Target: YCII-related domain-containing protein

Target sequence: MYVVSLTYKVPEEIVDFHLKAHVAWLQDAFDQGVFIVAGRKIPRTGALLLSNADRALLDAALVKDPFYVNGVAEFEVMEFHANRVAPGYENLLDS

Starting binder sequence: SFSEEIEALIRRLKTEESLRKALAYFSGLLELAKKGEAGPGAPTEEEAQRVVAAIERALAAMQ

Predicted starting complex, target first:
């Protein structure tokens, strides 16, 4: 499973300028099953994305993000083993 | 609309520092568009020129 951390490297006004295009890309990536969770960091310094896709599919999606293409955010991808989950979340377990 | 996006951007850039940072950023995007190196979702050359011009007008109005 992957956690993707986006950290904004431009002012919030420039982030917001690209936000509509980013949200459209994000919706398409969700529709393709790339991501299972997305949210803004608190405070608003970036975003976190959770993915159960393989790394090749994840990378192919990330390079098309307007925030990547237009130099809006730095991307960090962290992999972890989903060894334990709460009841009702068993579909997230690593097999 | 793109005109509304420019207006929203300019309305939020309240300091000379913020305007100059935005100018540097969008001037970079304009140069990429001129070279045919703009990526998917980037503004077109015409769109980037309009943003740069709007920022330059806002900077001039602060003087």
């Amino acid at each position: 499973m992957y956690v993707v951390s986006l950290t904004y490297k431009v002012p919030e006004e420039i982030v917001d300028f690209h936000l509509k295009a980013h949200v459209a890309w994000l919706q398409d990536a969700f529709d393709q099953g790339v991501f299972i969770v997305a949210g803004r960091k608190i405070p608003r310094t970036g975003a976190l994305l959770l993915s159960n896709a393989d790394r090749a599919l994840l990378d192919a999606a990330l390079v098309k993000d307007p925030f990547y293409v237009n130099g809006v955010a730095e991307f960090e991808v962290m992999e972890f083993h989903a060894n334990r989950v709460a009841p009702g979340y068993e579909n997230l377990l690593d097999s | 609309s793109f005109s509304e996006e420019i207006e929203a951007l300019i309305r939020r850039l309240k300091t000379e520092e913020s305007l100059r940072k935005a100018l540097a950023y969008f001037s970079g995007l304009l140069e990429l568009a001129k070279k045919g190196e703009a990526g998917p979702g980037a503004p077109t050359e015409e769109e980037a020129q309009r943003v740069v011009a709007a920022i330059e007008r806002a900077l001039a109005a602060m003087q």

Nothing here was measured: all structures and binding outcomes were computational predictions.

## Variant 1: L29V

L29, on the binder's second helix, only grazed target H18 and N70. With L29V, predicted binding was essentially unchanged, and the starting design remained the parent sequence. Valine made no steady target contact, suggesting that the leucine's light contacts had contributed little.

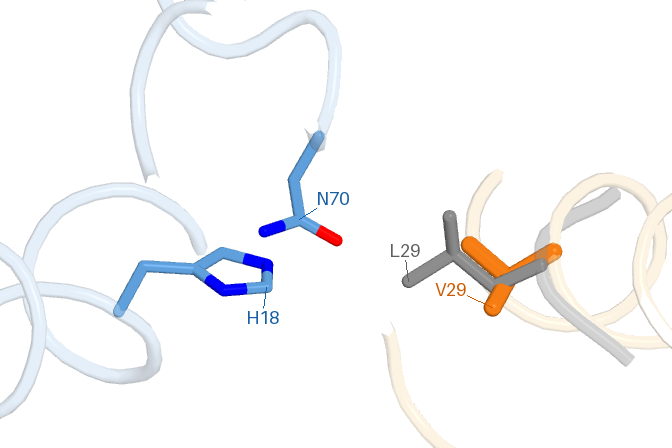
L29V beside target H18 and N70, with the old side chain in gray, the new one in orange and target residues in blue. The close-ups each come from a single predicted structure, whose polar contacts are dashed; the discussion ignores those that don't recur across predictions.

## Variant 2: P40I

Binder P40 lay in a loop, resting against target V69. The P40I variant was predicted to bind about as well as the parent sequence and was not kept. Isoleucine brushed target P66, V69 and N70, perhaps trading a firmer contact for lighter ones of similar total value.

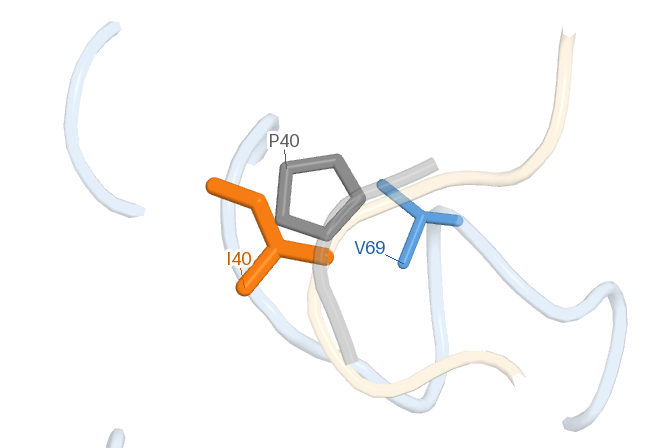
P40I beside target V69.

## Variant 3: Y25F

Y25F removed the hydroxyl from a second-helix tyrosine that lay against target V10 and I14 and hydrogen-bonded to target H18 and the N70 backbone. Predicted affinity fell sharply, and Y25 stayed. The binder could not be placed reliably on the target. Since phenylalanine retained the ring, the lost hydrogen bonds were the likely cause.

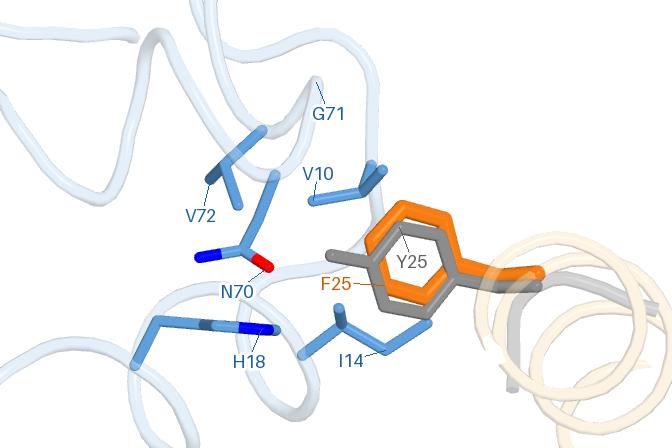
Y25F among target V10, I14, H18, N70, G71 and V72.

## Variant 4: G39K

Binder G39, a loop residue, made only glancing contact with target V69. With G39K, predicted binding improved greatly, and this variant became the parent sequence. Lysine lay against target Y68 and V69. No salt bridge appeared, so the gain probably came from its long side chain covering surface that glycine could not reach.

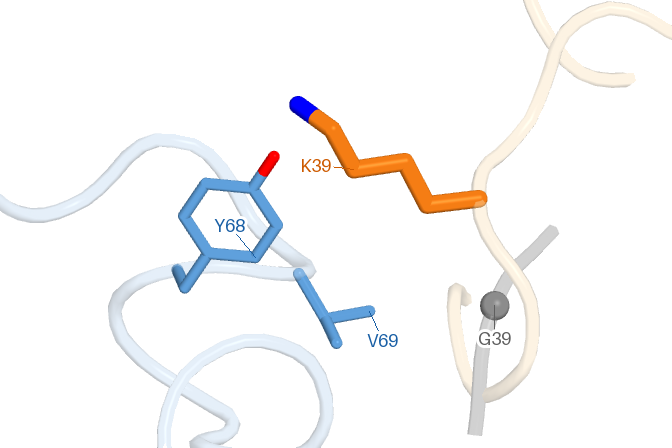
G39K beside target Y68 and V69.

## Variant 5: K39M

K39M replaced the loop lysine touching target Y68 and V69 with an uncharged side chain of similar length. The variant was a worse predicted binder than the parent sequence, so K39 stayed. Methionine retained target V69 but lost Y68, suggesting that reaching the tyrosine was part of lysine's advantage.

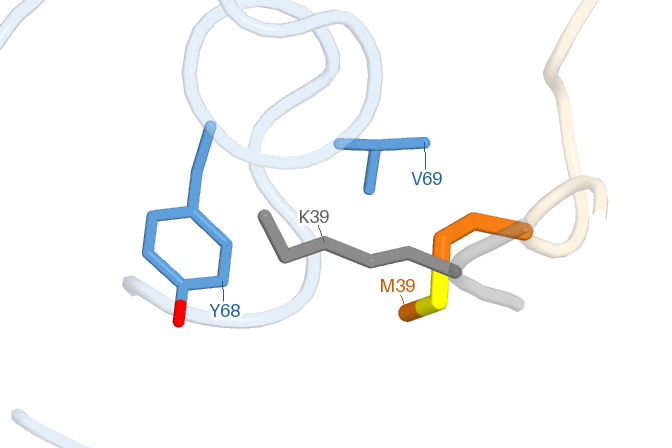
K39M beside target Y68 and V69.

## Variant 6: Y25L

Y25L put leucine where the binder's tyrosine met target V10 and I14 and hydrogen-bonded to H18 and N70. Computed affinity dropped steeply, and the edit was discarded. No dependable bound arrangement emerged. Leucine was hydrophobic, but presumably could not make up for the tyrosine's reach and hydrogen bonds.

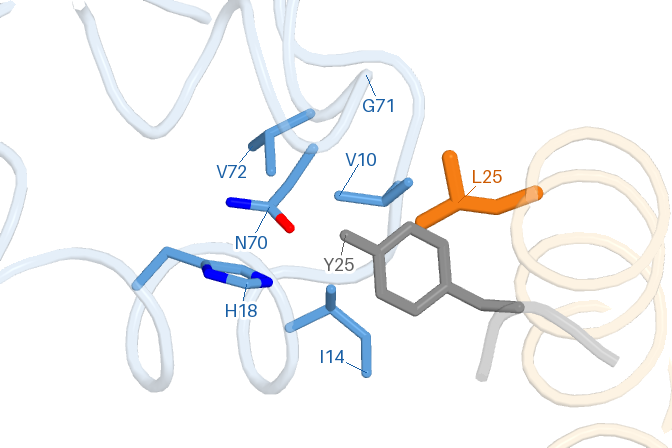
Y25L among target V10, I14, H18, N70, G71 and V72.

## Variant 7: Y25E

Y25E placed an acid at the same binder position, where tyrosine contacted target V10, I14, H18 and N70. Predicted binding was severely compromised, and Y25 again stayed. The complex was too uncertain to assign contacts. Glutamate could accept hydrogen bonds, but was shorter, and its charge probably suited the hydrophobic neighbours poorly.

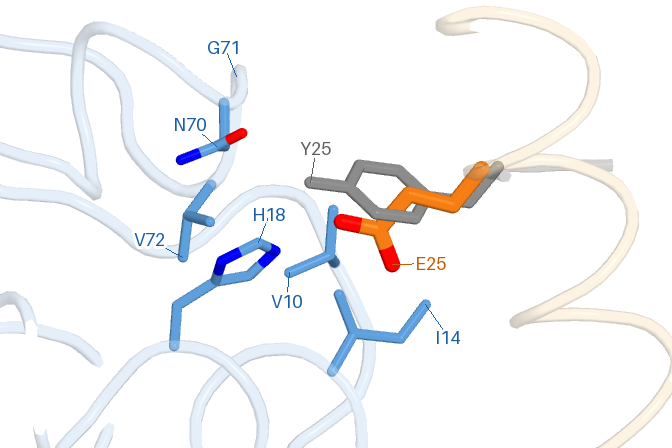
Y25E, overlaid on the parent sequence's pose, with target V10, I14, H18, N70, G71 and V72.

## Variant 8: L9F+L29F

Binder L9, on the first helix, touched target E13 and F17, while binder L29 skimmed target N70. The L9F+L29F variant was predicted to bind worse than the parent sequence and was dropped.

F9 added contact with target I14, and F29 settled against target N70. However, binder R12 lost its contact and salt bridge with target D16, and binder K39 lost target Y68. The larger rings may have shifted the binder, though neither edit could be blamed individually.

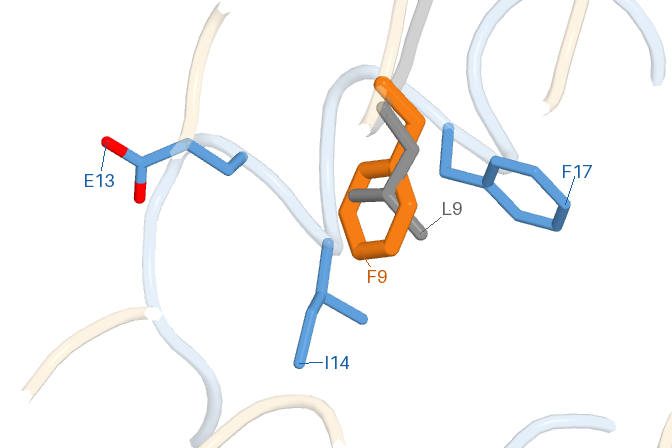
L9F beside target E13, I14 and F17.

## Variant 9: R12E

Binder R12, on the first helix, lay against target E13 and D16 and formed a salt bridge with D16. With R12E, predicted affinity decreased, and arginine stayed. Glutamate touched the same residues but brought negative charge close to target D16, probably turning attraction into repulsion.

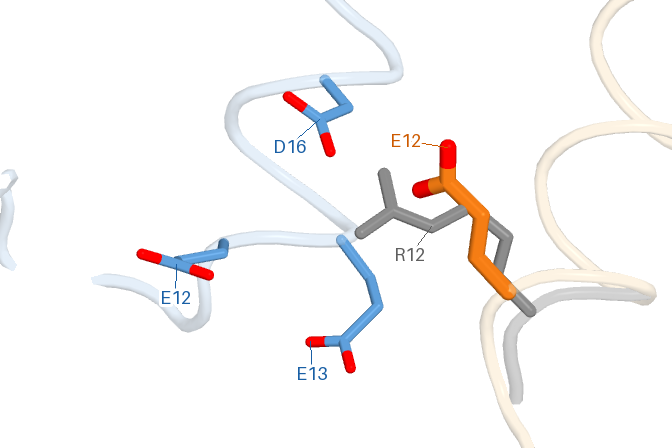
Binder R12E beside target E12, E13 and D16.

## Variant 10: R12H

R12H exchanged that arginine, which touched target E13 and paired with D16, for a shorter, mostly neutral ring. Modelled binding suffered badly, and the edit was not kept. No trustworthy placement was obtained. Loss of the salt bridge was plausible, but did not explain why histidine fared worse than glutamate.

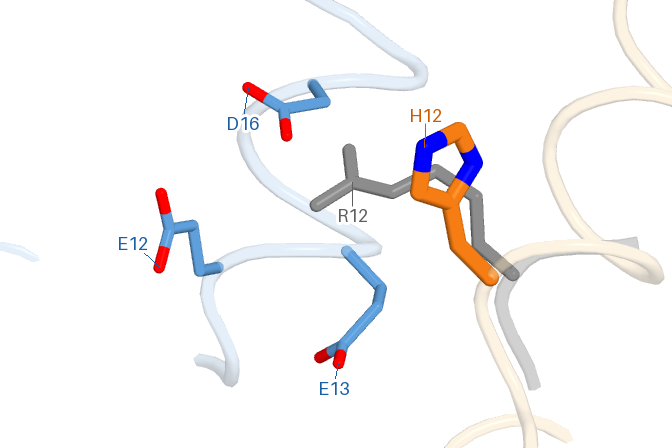
Binder R12H beside target E12, E13 and D16.

## Variant 11: E5Y

Binder E5, on the first helix, only brushed target F17. The E5Y variant was a far worse predicted binder than the parent sequence and was discarded. Its position on the target was uncertain, so contacts offered no explanation. Either the added bulk or the lost negative charge might have mattered.

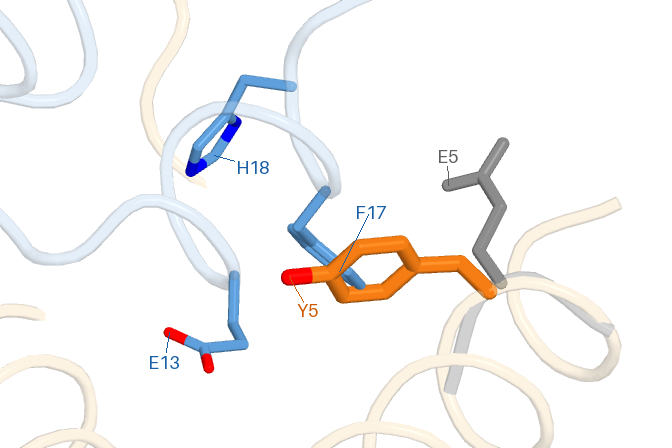
E5Y, overlaid on the parent sequence's pose, with target E13, F17 and H18.

## Variant 12: R12K+K39G

Binder R12 contacted target E13 and D16, and binder K39 lay against target Y68 and V69. With R12K+K39G, expected affinity declined, and neither edit was kept.

K12 preserved the target E13 contact and D16 salt bridge, though it fitted less closely against D16. G39 lost target Y68 and scarcely reached V69. Undoing the earlier gain at position 39 was a likely cause, but R12K was never tested alone.

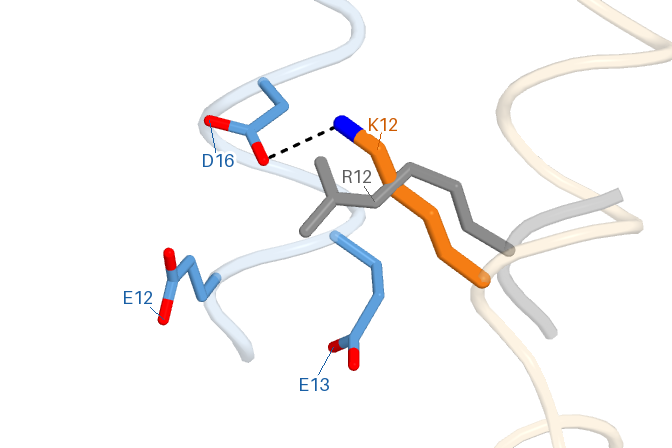
Binder R12K beside target E12, E13 and D16.

## Variant 13: L9K+F26Y

Binder L9 and second-helix F26 both rested against target F17, and L9 also touched target E13. With L9K+F26Y, predicted binding was greatly weakened, and both edits were dropped. The complex could not be modelled reliably. Adding a charge and a hydroxyl around target F17 may have disrupted a hydrophobic cluster, but their effects could not be separated.

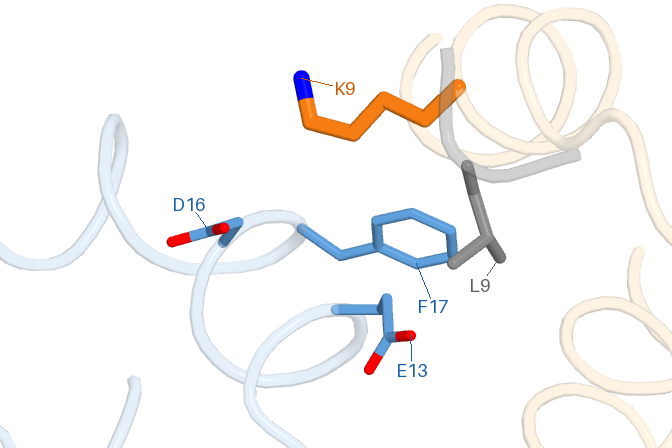
L9K beside target E13, D16 and F17.

## Variant 14: E5D

E5D shortened the first-helix acid that grazed target F17 by one carbon. The variant was predicted to bind far better than the parent sequence and replaced it. Aspartate sat against target F17 and formed a salt bridge with target K20. With charge unchanged, the gain probably reflected better placement of the carboxylate.

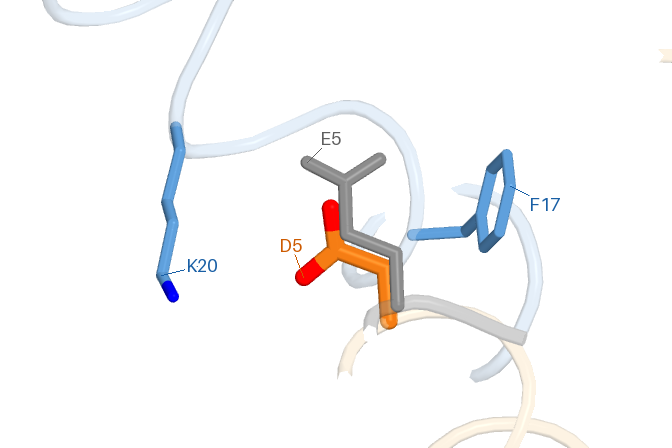
E5D beside target F17 and K20.

## Variant 15: R12H with D5 present

In the new parent sequence, binder R12 still touched target E13 and formed a salt bridge with D16. With R12H, predicted affinity decreased, and the edit was discarded. This time contacts could be assigned: histidine only skimmed target E13 and had lost D16, which probably accounted for the decline.

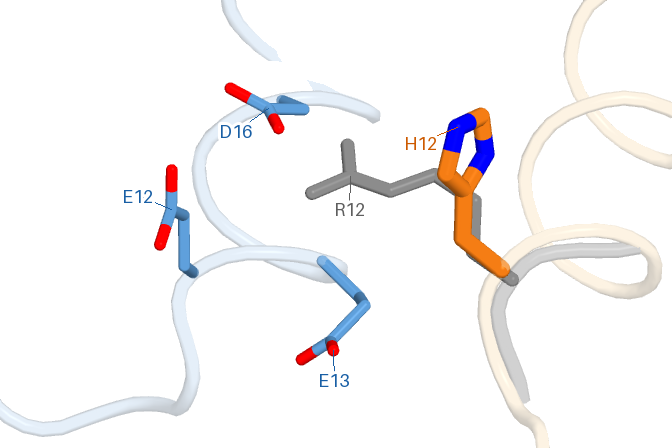
Binder R12H near target E12, E13 and D16.

## Variant 16: R12S+P43L

Binder R12 engaged target E13 and D16, while loop residue P43 made only faint contact with target N70. With R12S+P43L, predicted binding improved, and both edits entered the parent sequence.

S12 kept contact with target E13 but gave up the salt bridge. L43 nestled against target F17 and H18, with a backbone hydrogen bond to target N70, and binder A42 gained contact with target V69. The new loop contacts may have outweighed the lost bridge, although neither edit was tested alone.

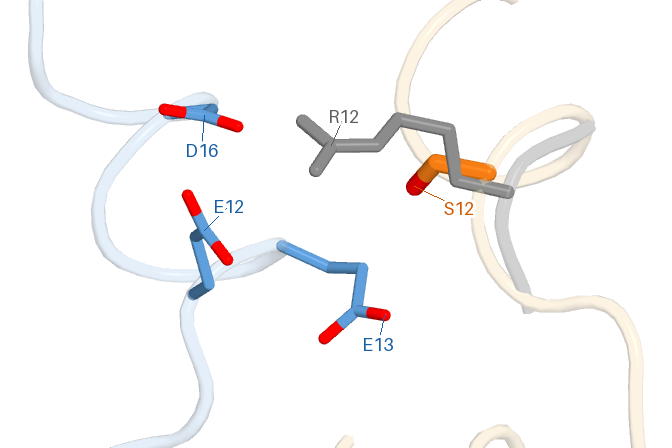
Binder R12S beside target E12, E13 and D16.

## Variant 17: L9R+S12R

Binder L9 touched target E13 and F17, and binder S12 also touched E13. The L9R+S12R variant was a much worse predicted binder than the parent sequence and was dropped.

R9 kept contact with target F17 and hydrogen-bonded to the target D16 backbone, but R12 found no steady partner. Binder D5 lost both target F17 and the K20 salt bridge. Two arginines about a turn apart may have displaced the first helix, despite the acidic target surface nearby.

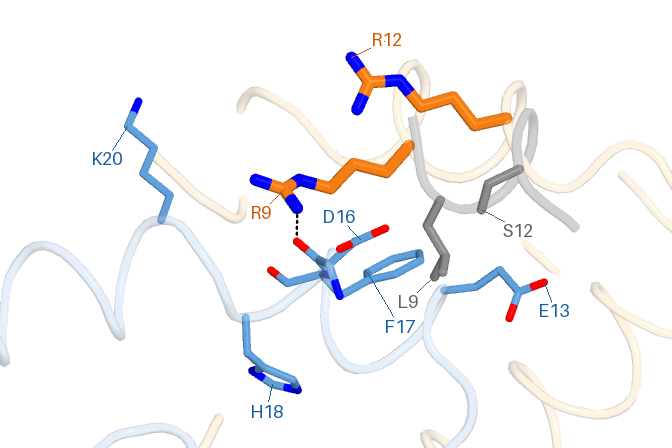
L9R+S12R with target E13, D16, F17, H18 and K20.

## Variant 18: G41H

Binder G41, in the loop, lightly touched target V69 and N70. With G41H, predicted affinity stayed about level, and glycine was retained. Histidine merely grazed target V69, so its ring apparently added no useful contact.

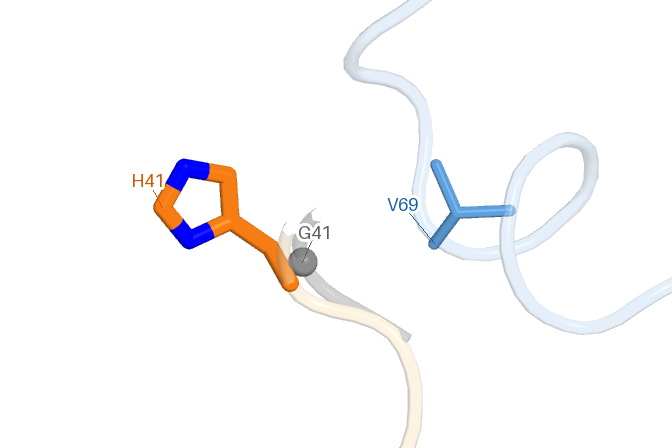
G41H beside target V69.

## The best design and what the target favored

The best design was variant 16, carrying E5D+R12S+G39K+P43L. It was predicted to bind far better than the starting design, and its interface was modelled with confidence.

Final binder sequence: SFSEDIEALIRSLKTEESLRKALAYFSGLLELAKKGEAKPGALTEEEAQRVVAAIERALAAMQ

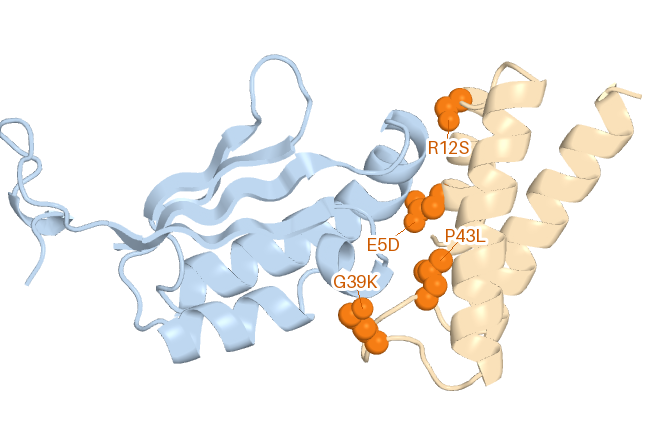
The whole final complex, with the target in pale blue, the binder in pale orange and side chains that differ from the start as orange spheres.

The predictions favored tyrosine at binder position 25, lying against target V10 and I14 and hydrogen-bonding to target H18 and the N70 backbone. They also favored a hydrophobic surround for target F17, supplied by binder F2, L9, F26, L43 and V51. At the edges, they preferred a short acid at position 5 to pair with target K20, and lysine at position 39 to cover target Y68 and V69.

At binder position 12, facing target E13 and D16, arginine was favored over glutamate or histidine, although serine was accommodated when it came with L43. Single edits at positions 29, 40 and 41 made little difference. The predictions argued against replacing Y25, putting tyrosine at position 5, and the paired edits that brought an aromatic ring or a positive charge to position 9.